# Mutating a minibinder against a Burkholderiales host attachment protein

How can a binder grip a surface that offers few large side chains to hold? This site on a host attachment protein from Burkholderiales centers on a proline, an alanine, a glycine and exposed backbone. A binder has to cover small nonpolar surfaces while satisfying the polar groups beside them.

The target sequence is: MEHPMKKTWIVVADEAIARLLEVDDRILKPVEELTDPDAHAKAAEMRHDAHGRRGNSITASAGEAELHQEGQRFAKQVAQRLAQFHQEGRFSSLKVVAAPRFLGYLRQAWSPQVAGIIADELDKDLVKASFDELEKRLLPAHA

The starting design, a 78-residue minibinder, is: PRRTREELMEEAWELYKKGNSSGIWQLIKAALERGEASEEEMREALAAEPGVSEADKAEFLRVISQLAELVREERAAQ

The two are predicted to dock like this:
């Protein structure tokens, strides 16, 4: 039986996009990108309503609840996809980088198997960061 | 450094109050790996905990079993 090689992945996510990345010798390689088009549509509706009726509308509260539920749904989708990749043997260690509220949603969504191999969590929204920036921030400095 | 049972229960309670399910799973798995608690000890502690709903207890019991099996499988593969 071969010894399993450590296969580290990083997920970088917010409520609209999740970038699944493989770590290969200090280089990040894209594996898959998940997007939630409903997050953008609901956020636009929320900003339009809040801009015009700030501070005095029940509509803003209802829109916030829909965004919350949609964020939870997207987090479950991301967690399920990573559980699938893990079951296929594609990674054995995971670093999670996510916007603060979305990290909370992910924490409620991970399968026990994926949760058990999370090596690190960072509560920052870095979905727009370049690969160069991600490599500098997320991979170990020279040891 | 090994955590005592009391320390583990305090950490688990704080994670539960925050709704951090994956944190609880990580705690359970690490405790099993390090021998800080057995599967049986965890089940007994959970059964005695009045602050956890019956639905959550049922889920946690399933997950404890799954994580114990995972730890055994990982050890067998090494």

In the starting model, the binder's helix 2 runs along target residues R107, W110, P112, A115 and G116, while its helix 4 also meets P112. All structures and changes in binding described here come from computation, not experiment. Each mutant is made from and compared with the reference, the best design so far, and replaces it only if the calculation favors the mutant.

## S22Y

Q: Binder S22 sits near the start of helix 2. What happens when it becomes tyrosine?

A: S22Y is a far poorer predicted binder. In the reference, S22 hydrogen-bonds to the backbone of target R107 through both its backbone and its hydroxyl, and nestles against R107 and W110. The mutant cannot be placed reliably on the target, which suggests that the ring has no room there.

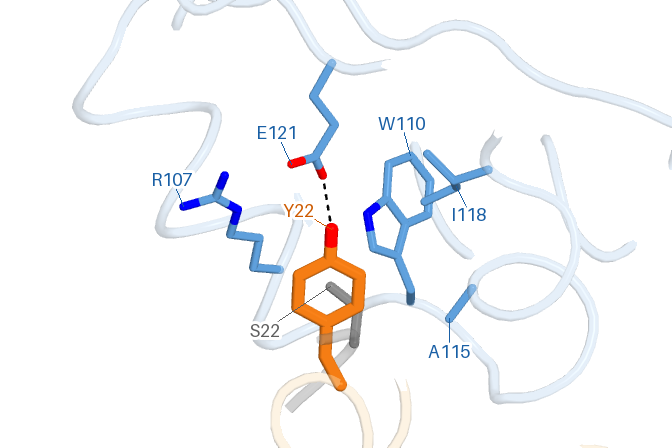
Close-up of S22Y, with the old side chain in gray, the new one in orange and target residues R107, W110, A115, I118 and E121 in blue. These views use one predicted model apiece and draw its polar contacts as dashes; only those that persist from model to model count as bonds in the text.

## S22L

Q: How does leucine, nonpolar and smaller than tyrosine, fare at the same position?

A: The calculation strongly disfavors S22L. No dependable binding mode replaces serine's close fit against target R107 and W110. Leucine lacks the hydroxyl and is probably still bulky enough to hold the backbones apart.

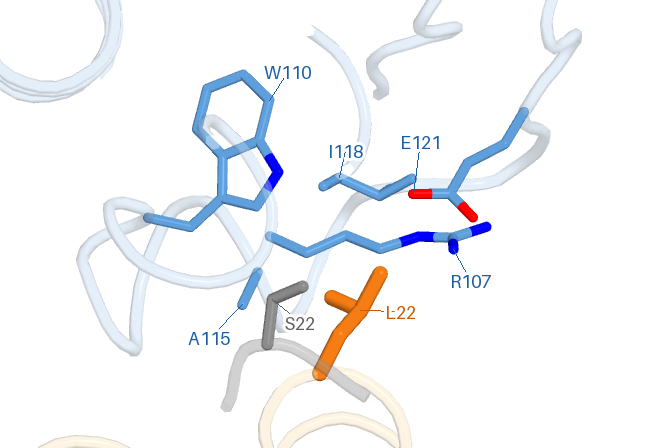
S22L beside target residues R107, W110, A115, I118 and E121.

## L67E

Q: What follows from putting glutamate in place of L67, on binder helix 4?

A: Predicted binding is much poorer with L67E. Leucine rests against the ring of target P112, whereas the mutant finds no convincing position. A proline ring offers a carboxylate no partner, so the cost of burying a charge is a likely cause.

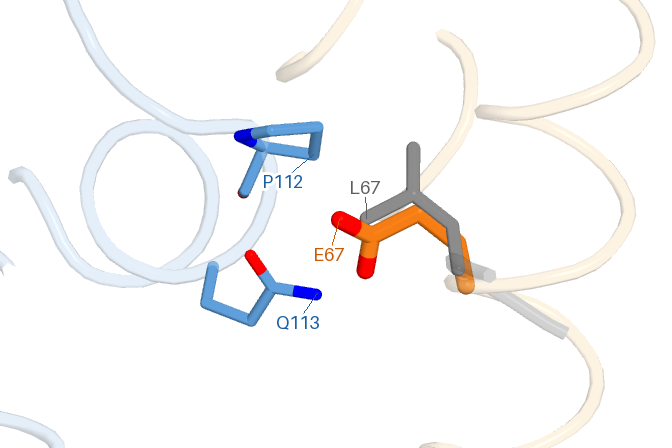
L67E laid onto the reference's pose, with target P112 and Q113.

## S22N

Q: Asparagine, like serine, can donate and accept hydrogen bonds. How does S22N compare with the reference?

A: It is heavily disfavored by the calculation. The model no longer settles on an arrangement, where serine lies snugly against target R107 and W110. Polarity alone appears insufficient, and even this modest increase in size may be too much.

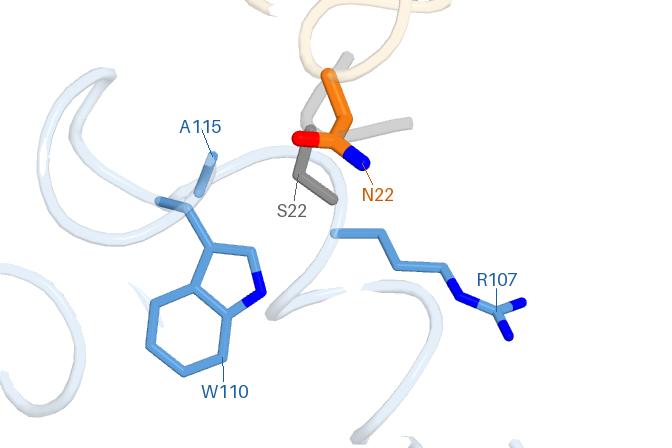
S22N with target residues R107, W110 and A115.

## L67I

Q: What is the effect of exchanging binder L67 for its isomer, isoleucine?

A: L67I is a much poorer predicted binder. Leucine's contact with target P112 gives way to an uncertain complex. Since size and nonpolar character are preserved, shape is the likely issue: isoleucine branches nearer the backbone, which changes its reach and suits a helix less well.

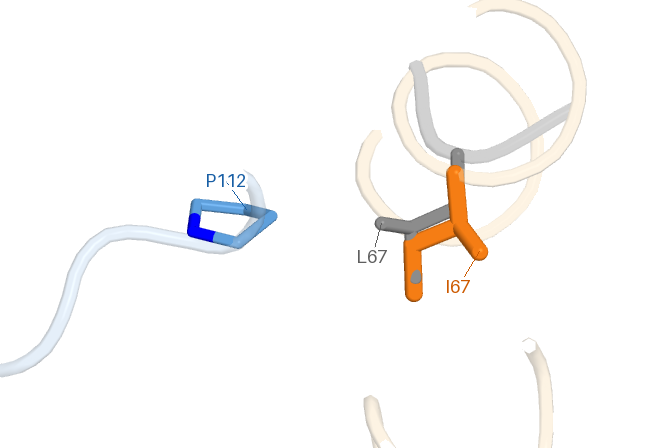
L67I next to target P112.

## S21Q

Q: Binder S21 opens helix 2. What does the longer glutamine do here?

A: S21Q is a better predicted binder and becomes the reference. S21 makes a backbone-to-backbone hydrogen bond with target R107; Q21 instead bonds to the backbone of target Q108 and lies against that residue. The backbone of binder G19, in the preceding loop, also gains a bond to Q108.

Meanwhile, binder S22 loses its hydroxyl bond to R107 but keeps its backbone bond. The new hold on Q108 seems to outweigh that loss, hinting that S22 matters more for its smallness than for its hydroxyl.

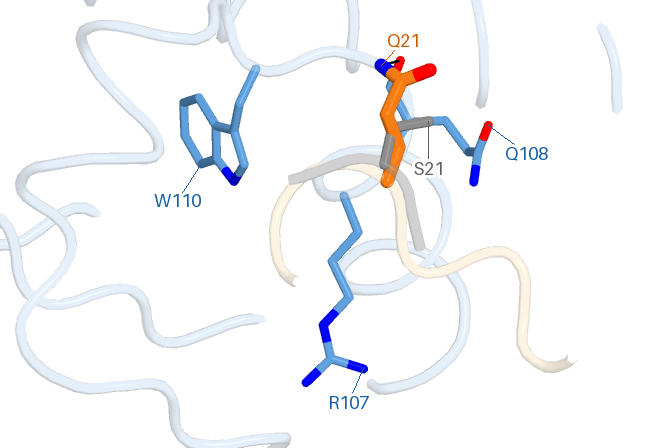
S21Q with target residues R107, Q108 and W110.

## L70F

Q: With Q21 in place, how does the design respond to phenylalanine instead of L70, on binder helix 4?

A: The calculation favors L70F, so the reference now carries both S21Q and L70F. Leucine touches only target Q113, while phenylalanine keeps that contact and reaches target H86 and I117. The broad ring probably covers surface that leucine leaves exposed.

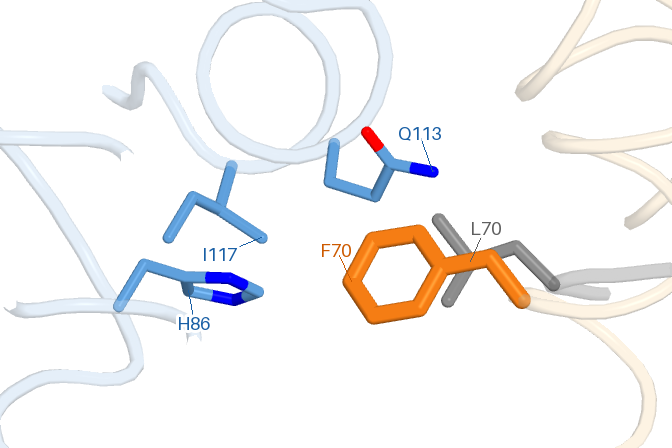
L70F among target residues H86, Q113 and I117.

## L67N

Q: Asparagine is branched much like leucine, but polar. What does it do at binder position 67?

A: L67N is far poorer in predicted binding. Leucine's contact with target P112 has no counterpart, because the mutant cannot be docked with confidence. Together with glutamate and isoleucine, this suggests that the position needs both leucine's shape and its nonpolar surface.

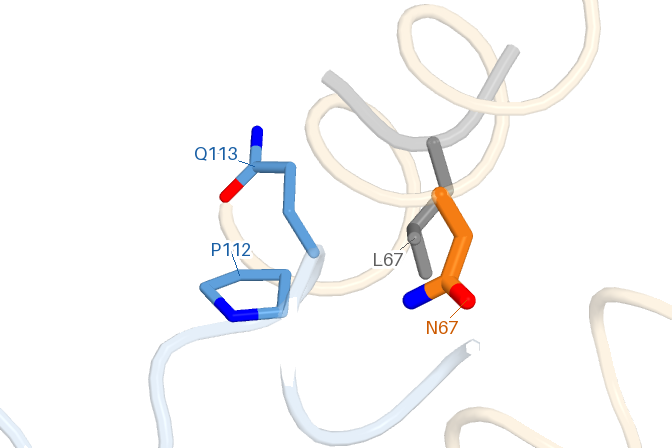
L67N superimposed on the reference's pose, with target P112 and Q113.

## K29A

Q: What happens when K29, farther along binder helix 2, is trimmed to alanine?

A: Predicted binding falls sharply. K29 lies against target G116 and hydrogen-bonds to its backbone, and without it the complex is poorly defined. A methyl group cannot donate that bond and is probably too short for the contact, so either loss could be responsible.

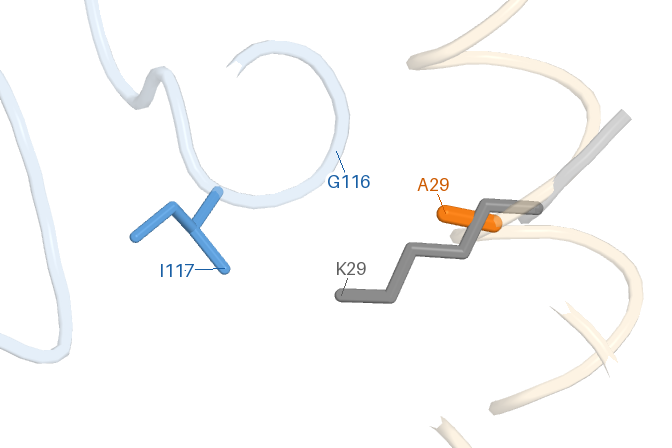
K29A near target G116 and I117.

## M42L

Q: How does replacing methionine with leucine at position 42, in binder helix 3, affect the design?

A: M42L leaves predicted binding about the same, and the reference keeps M42. Neither residue makes a persistent contact with the target, so this swap between nonpolar side chains presumably leaves the interface undisturbed.

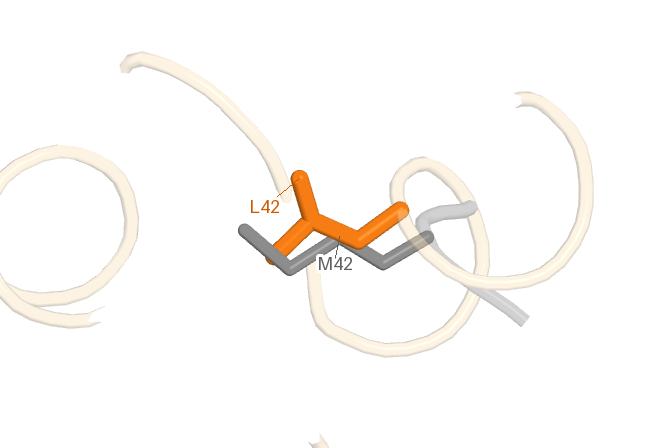
M42L, with no target residue close enough to be drawn.

## Q26Y

Q: Binder Q26 lies a helical turn beyond S22. What is the result of making it tyrosine?

A: Q26Y is strongly disfavored by the calculation. Glutamine hydrogen-bonds to the backbone of target A115, while the mutant has no trustworthy bound structure. Tyrosine can also donate a hydrogen bond, but its rigid ring may misplace the donor or crowd the target.

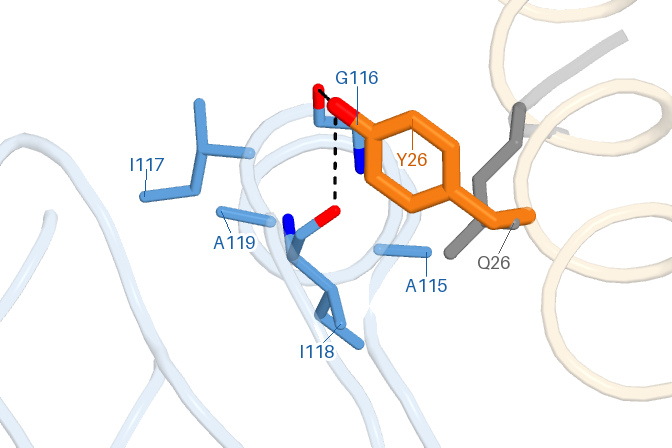
Q26Y with target residues A115, G116, I117, I118 and A119.

## Q26K

Q: What does lysine do in place of binder Q26?

A: Q26K is a comparable predicted binder, and is not carried forward. Glutamine's hydrogen bond to the backbone of target A115 is exchanged for lysine's bond to the backbone of target I118. Set beside Q26Y, this suggests that the position accepts a slender, flexible donor able to find a nearby carbonyl.

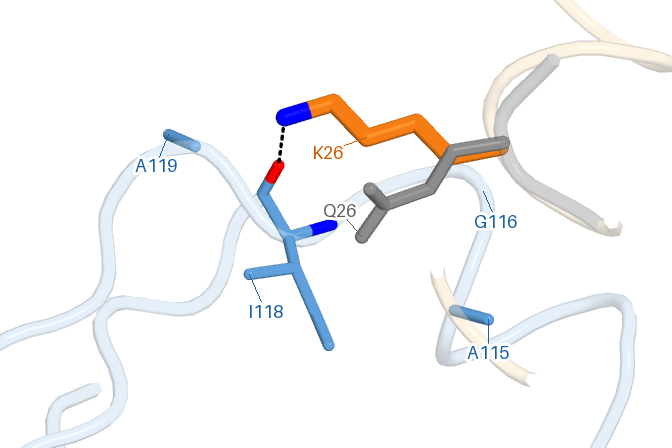
Q26K with target residues A115, G116, I118 and A119.

## K29M

Q: Methionine is long and unbranched like lysine, but uncharged. How does it fare at binder position 29?

A: K29M is a far poorer predicted binder. Methionine still lies against target G116, but the hydrogen bond to its backbone is gone. Elsewhere, binder Q21 no longer rests against target Q108, and binder F70 loses target I117. Lysine's amino group may therefore help to seat the whole binder.

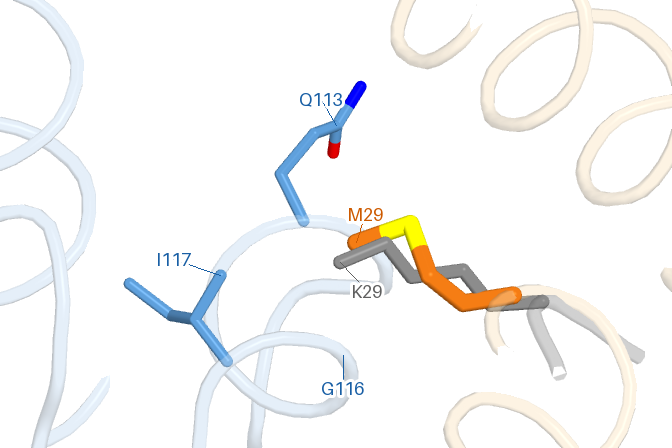
K29M beside target residues Q113, G116 and I117.

## S22E

Q: What happens when binder S22 becomes a negatively charged glutamate?

A: The calculation disfavors S22E by a wide margin. Serine bonds backbone to backbone with target R107 and touches R107 and W110; the mutant's placement is unresolved. Glutamate could in principle pair with arginine, but it is larger than serine, like every other replacement tried here, so lack of space remains the simplest reading.

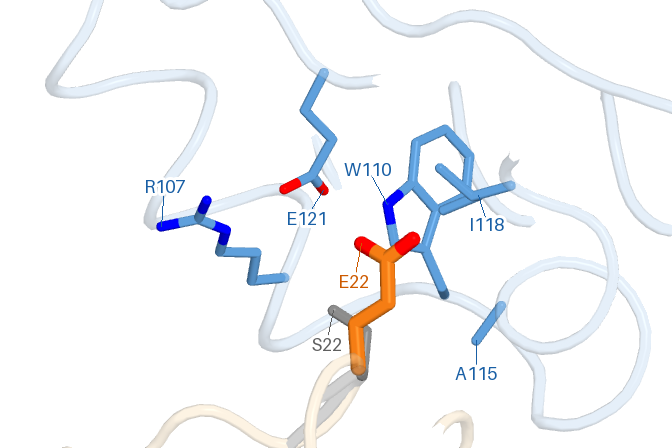
S22E laid onto the reference's pose, with target R107, W110, A115, I118 and E121.

## V63I

Q: V63I adds a single carbon to a side chain on binder helix 4. What is its effect?

A: The mutant is a poorer predicted binder. Both valine and isoleucine meet target P112, and binder Q66 even gains a hydrogen bond to target Q113. These contacts do not explain the decline, though the extra bulk might shift how the helix sits.

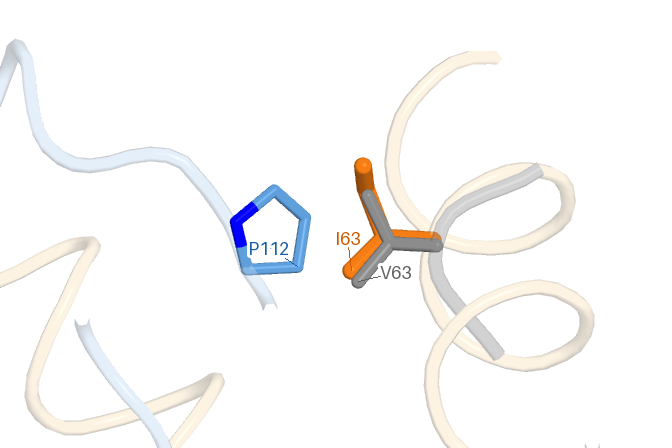
V63I next to target P112.

## K29L

Q: How does leucine, a good helix former, compare with lysine at binder position 29?

A: Predicted binding is far weaker with K29L. Lysine's contact and hydrogen bond with target G116 give way to a complex that cannot be modelled reliably. Alanine, methionine and leucine differ in size and shape but all lack the charged amino group, which points to that group as the important feature.

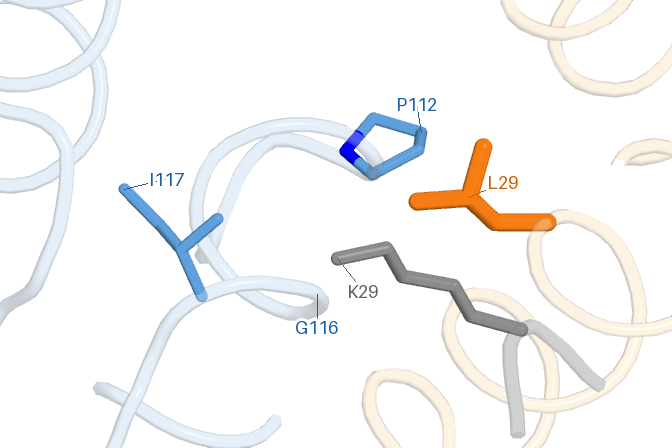
K29L with target residues P112, G116 and I117.

## E74A

Q: What comes of shortening E74, near the end of binder helix 4, to alanine?

A: E74A is heavily disfavored by the calculation. Glutamate only grazes target I117, and alanine makes no lasting target contact. Binder F70 loses its contact with target Q113, while binder Q66 gains a hydrogen bond to it. E74's own slight contact does not account for so large an effect; an indirect influence on the position of helix 4 is possible.

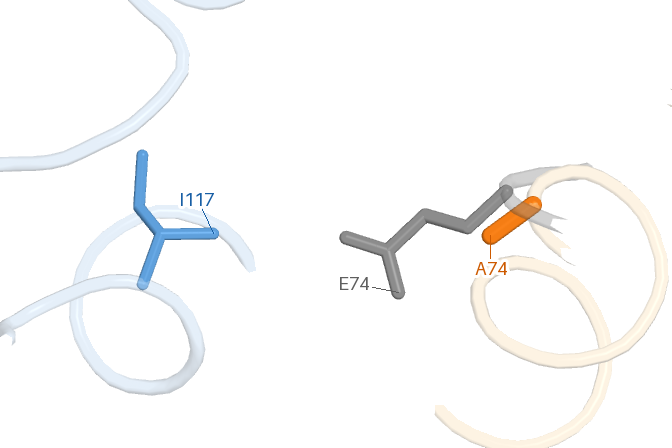
E74A near target I117.

## F70A

Q: How does the design respond when binder F70 becomes alanine?

A: F70A is a much poorer predicted binder. The ring spans target H86, Q113 and I117, and alanine holds none of them steadily. Binder Q66 again gains a hydrogen bond to Q113, which evidently does not compensate. Across alanine, leucine and phenylalanine, the advantage seems to lie with the side chain that covers most of this patch.

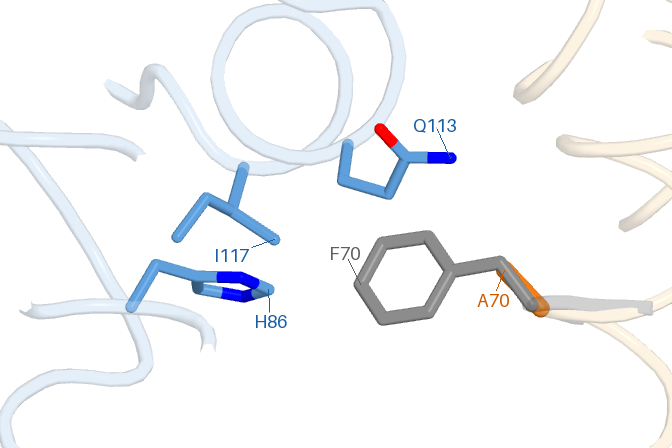
F70A with target residues H86, Q113 and I117.

## The final design: S21Q and L70F

The best design carries S21Q and L70F. It is a far better predicted binder than the starting design, and its interface is modelled with confidence.

Its sequence is: PRRTREELMEEAWELYKKGNQSGIWQLIKAALERGEASEEEMREALAAEPGVSEADKAEFLRVISQLAEFVREERAAQ

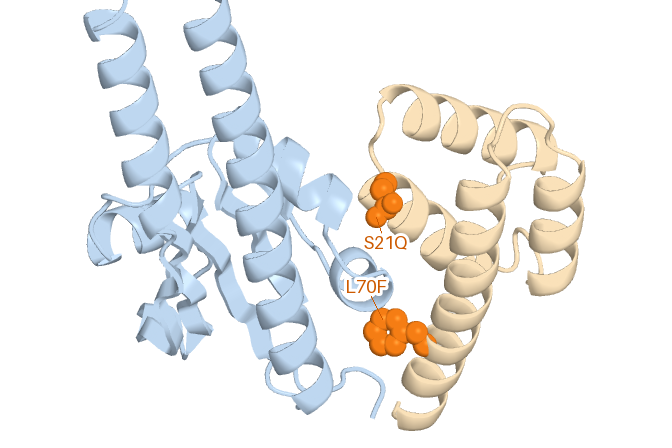
The whole final complex, with the target in pale blue, the binder in pale orange and the side chains changed by S21Q and L70F as orange spheres.

## What this target wants from a binder

Along binder helix 2, the predictions favor hydrogen bonds to the target's backbone. Glutamine at 21 reaches target Q108, and a small serine at 22 fits against target R107 and W110. Position 26 suits a flexible donor, glutamine or lysine, and position 29 a lysine that bonds to target G116. Binder W25 covers target P112 and A115, although no mutant tests it.

Along binder helix 4, the predictions favor nonpolar side chains of particular shapes: valine at 63 and leucine at 67 against target P112, and phenylalanine at 70 across target H86, Q113 and I117. They also favor keeping binder E74, despite its slight contact.

The calculation argues against enlarging binder residue 22, placing an aromatic ring at 26, making 29 nonpolar, making 67 polar, and trimming 70 or 74 to alanine. Around the target's proline, even a conservative change to isoleucine at 63 or 67 is predicted to weaken binding.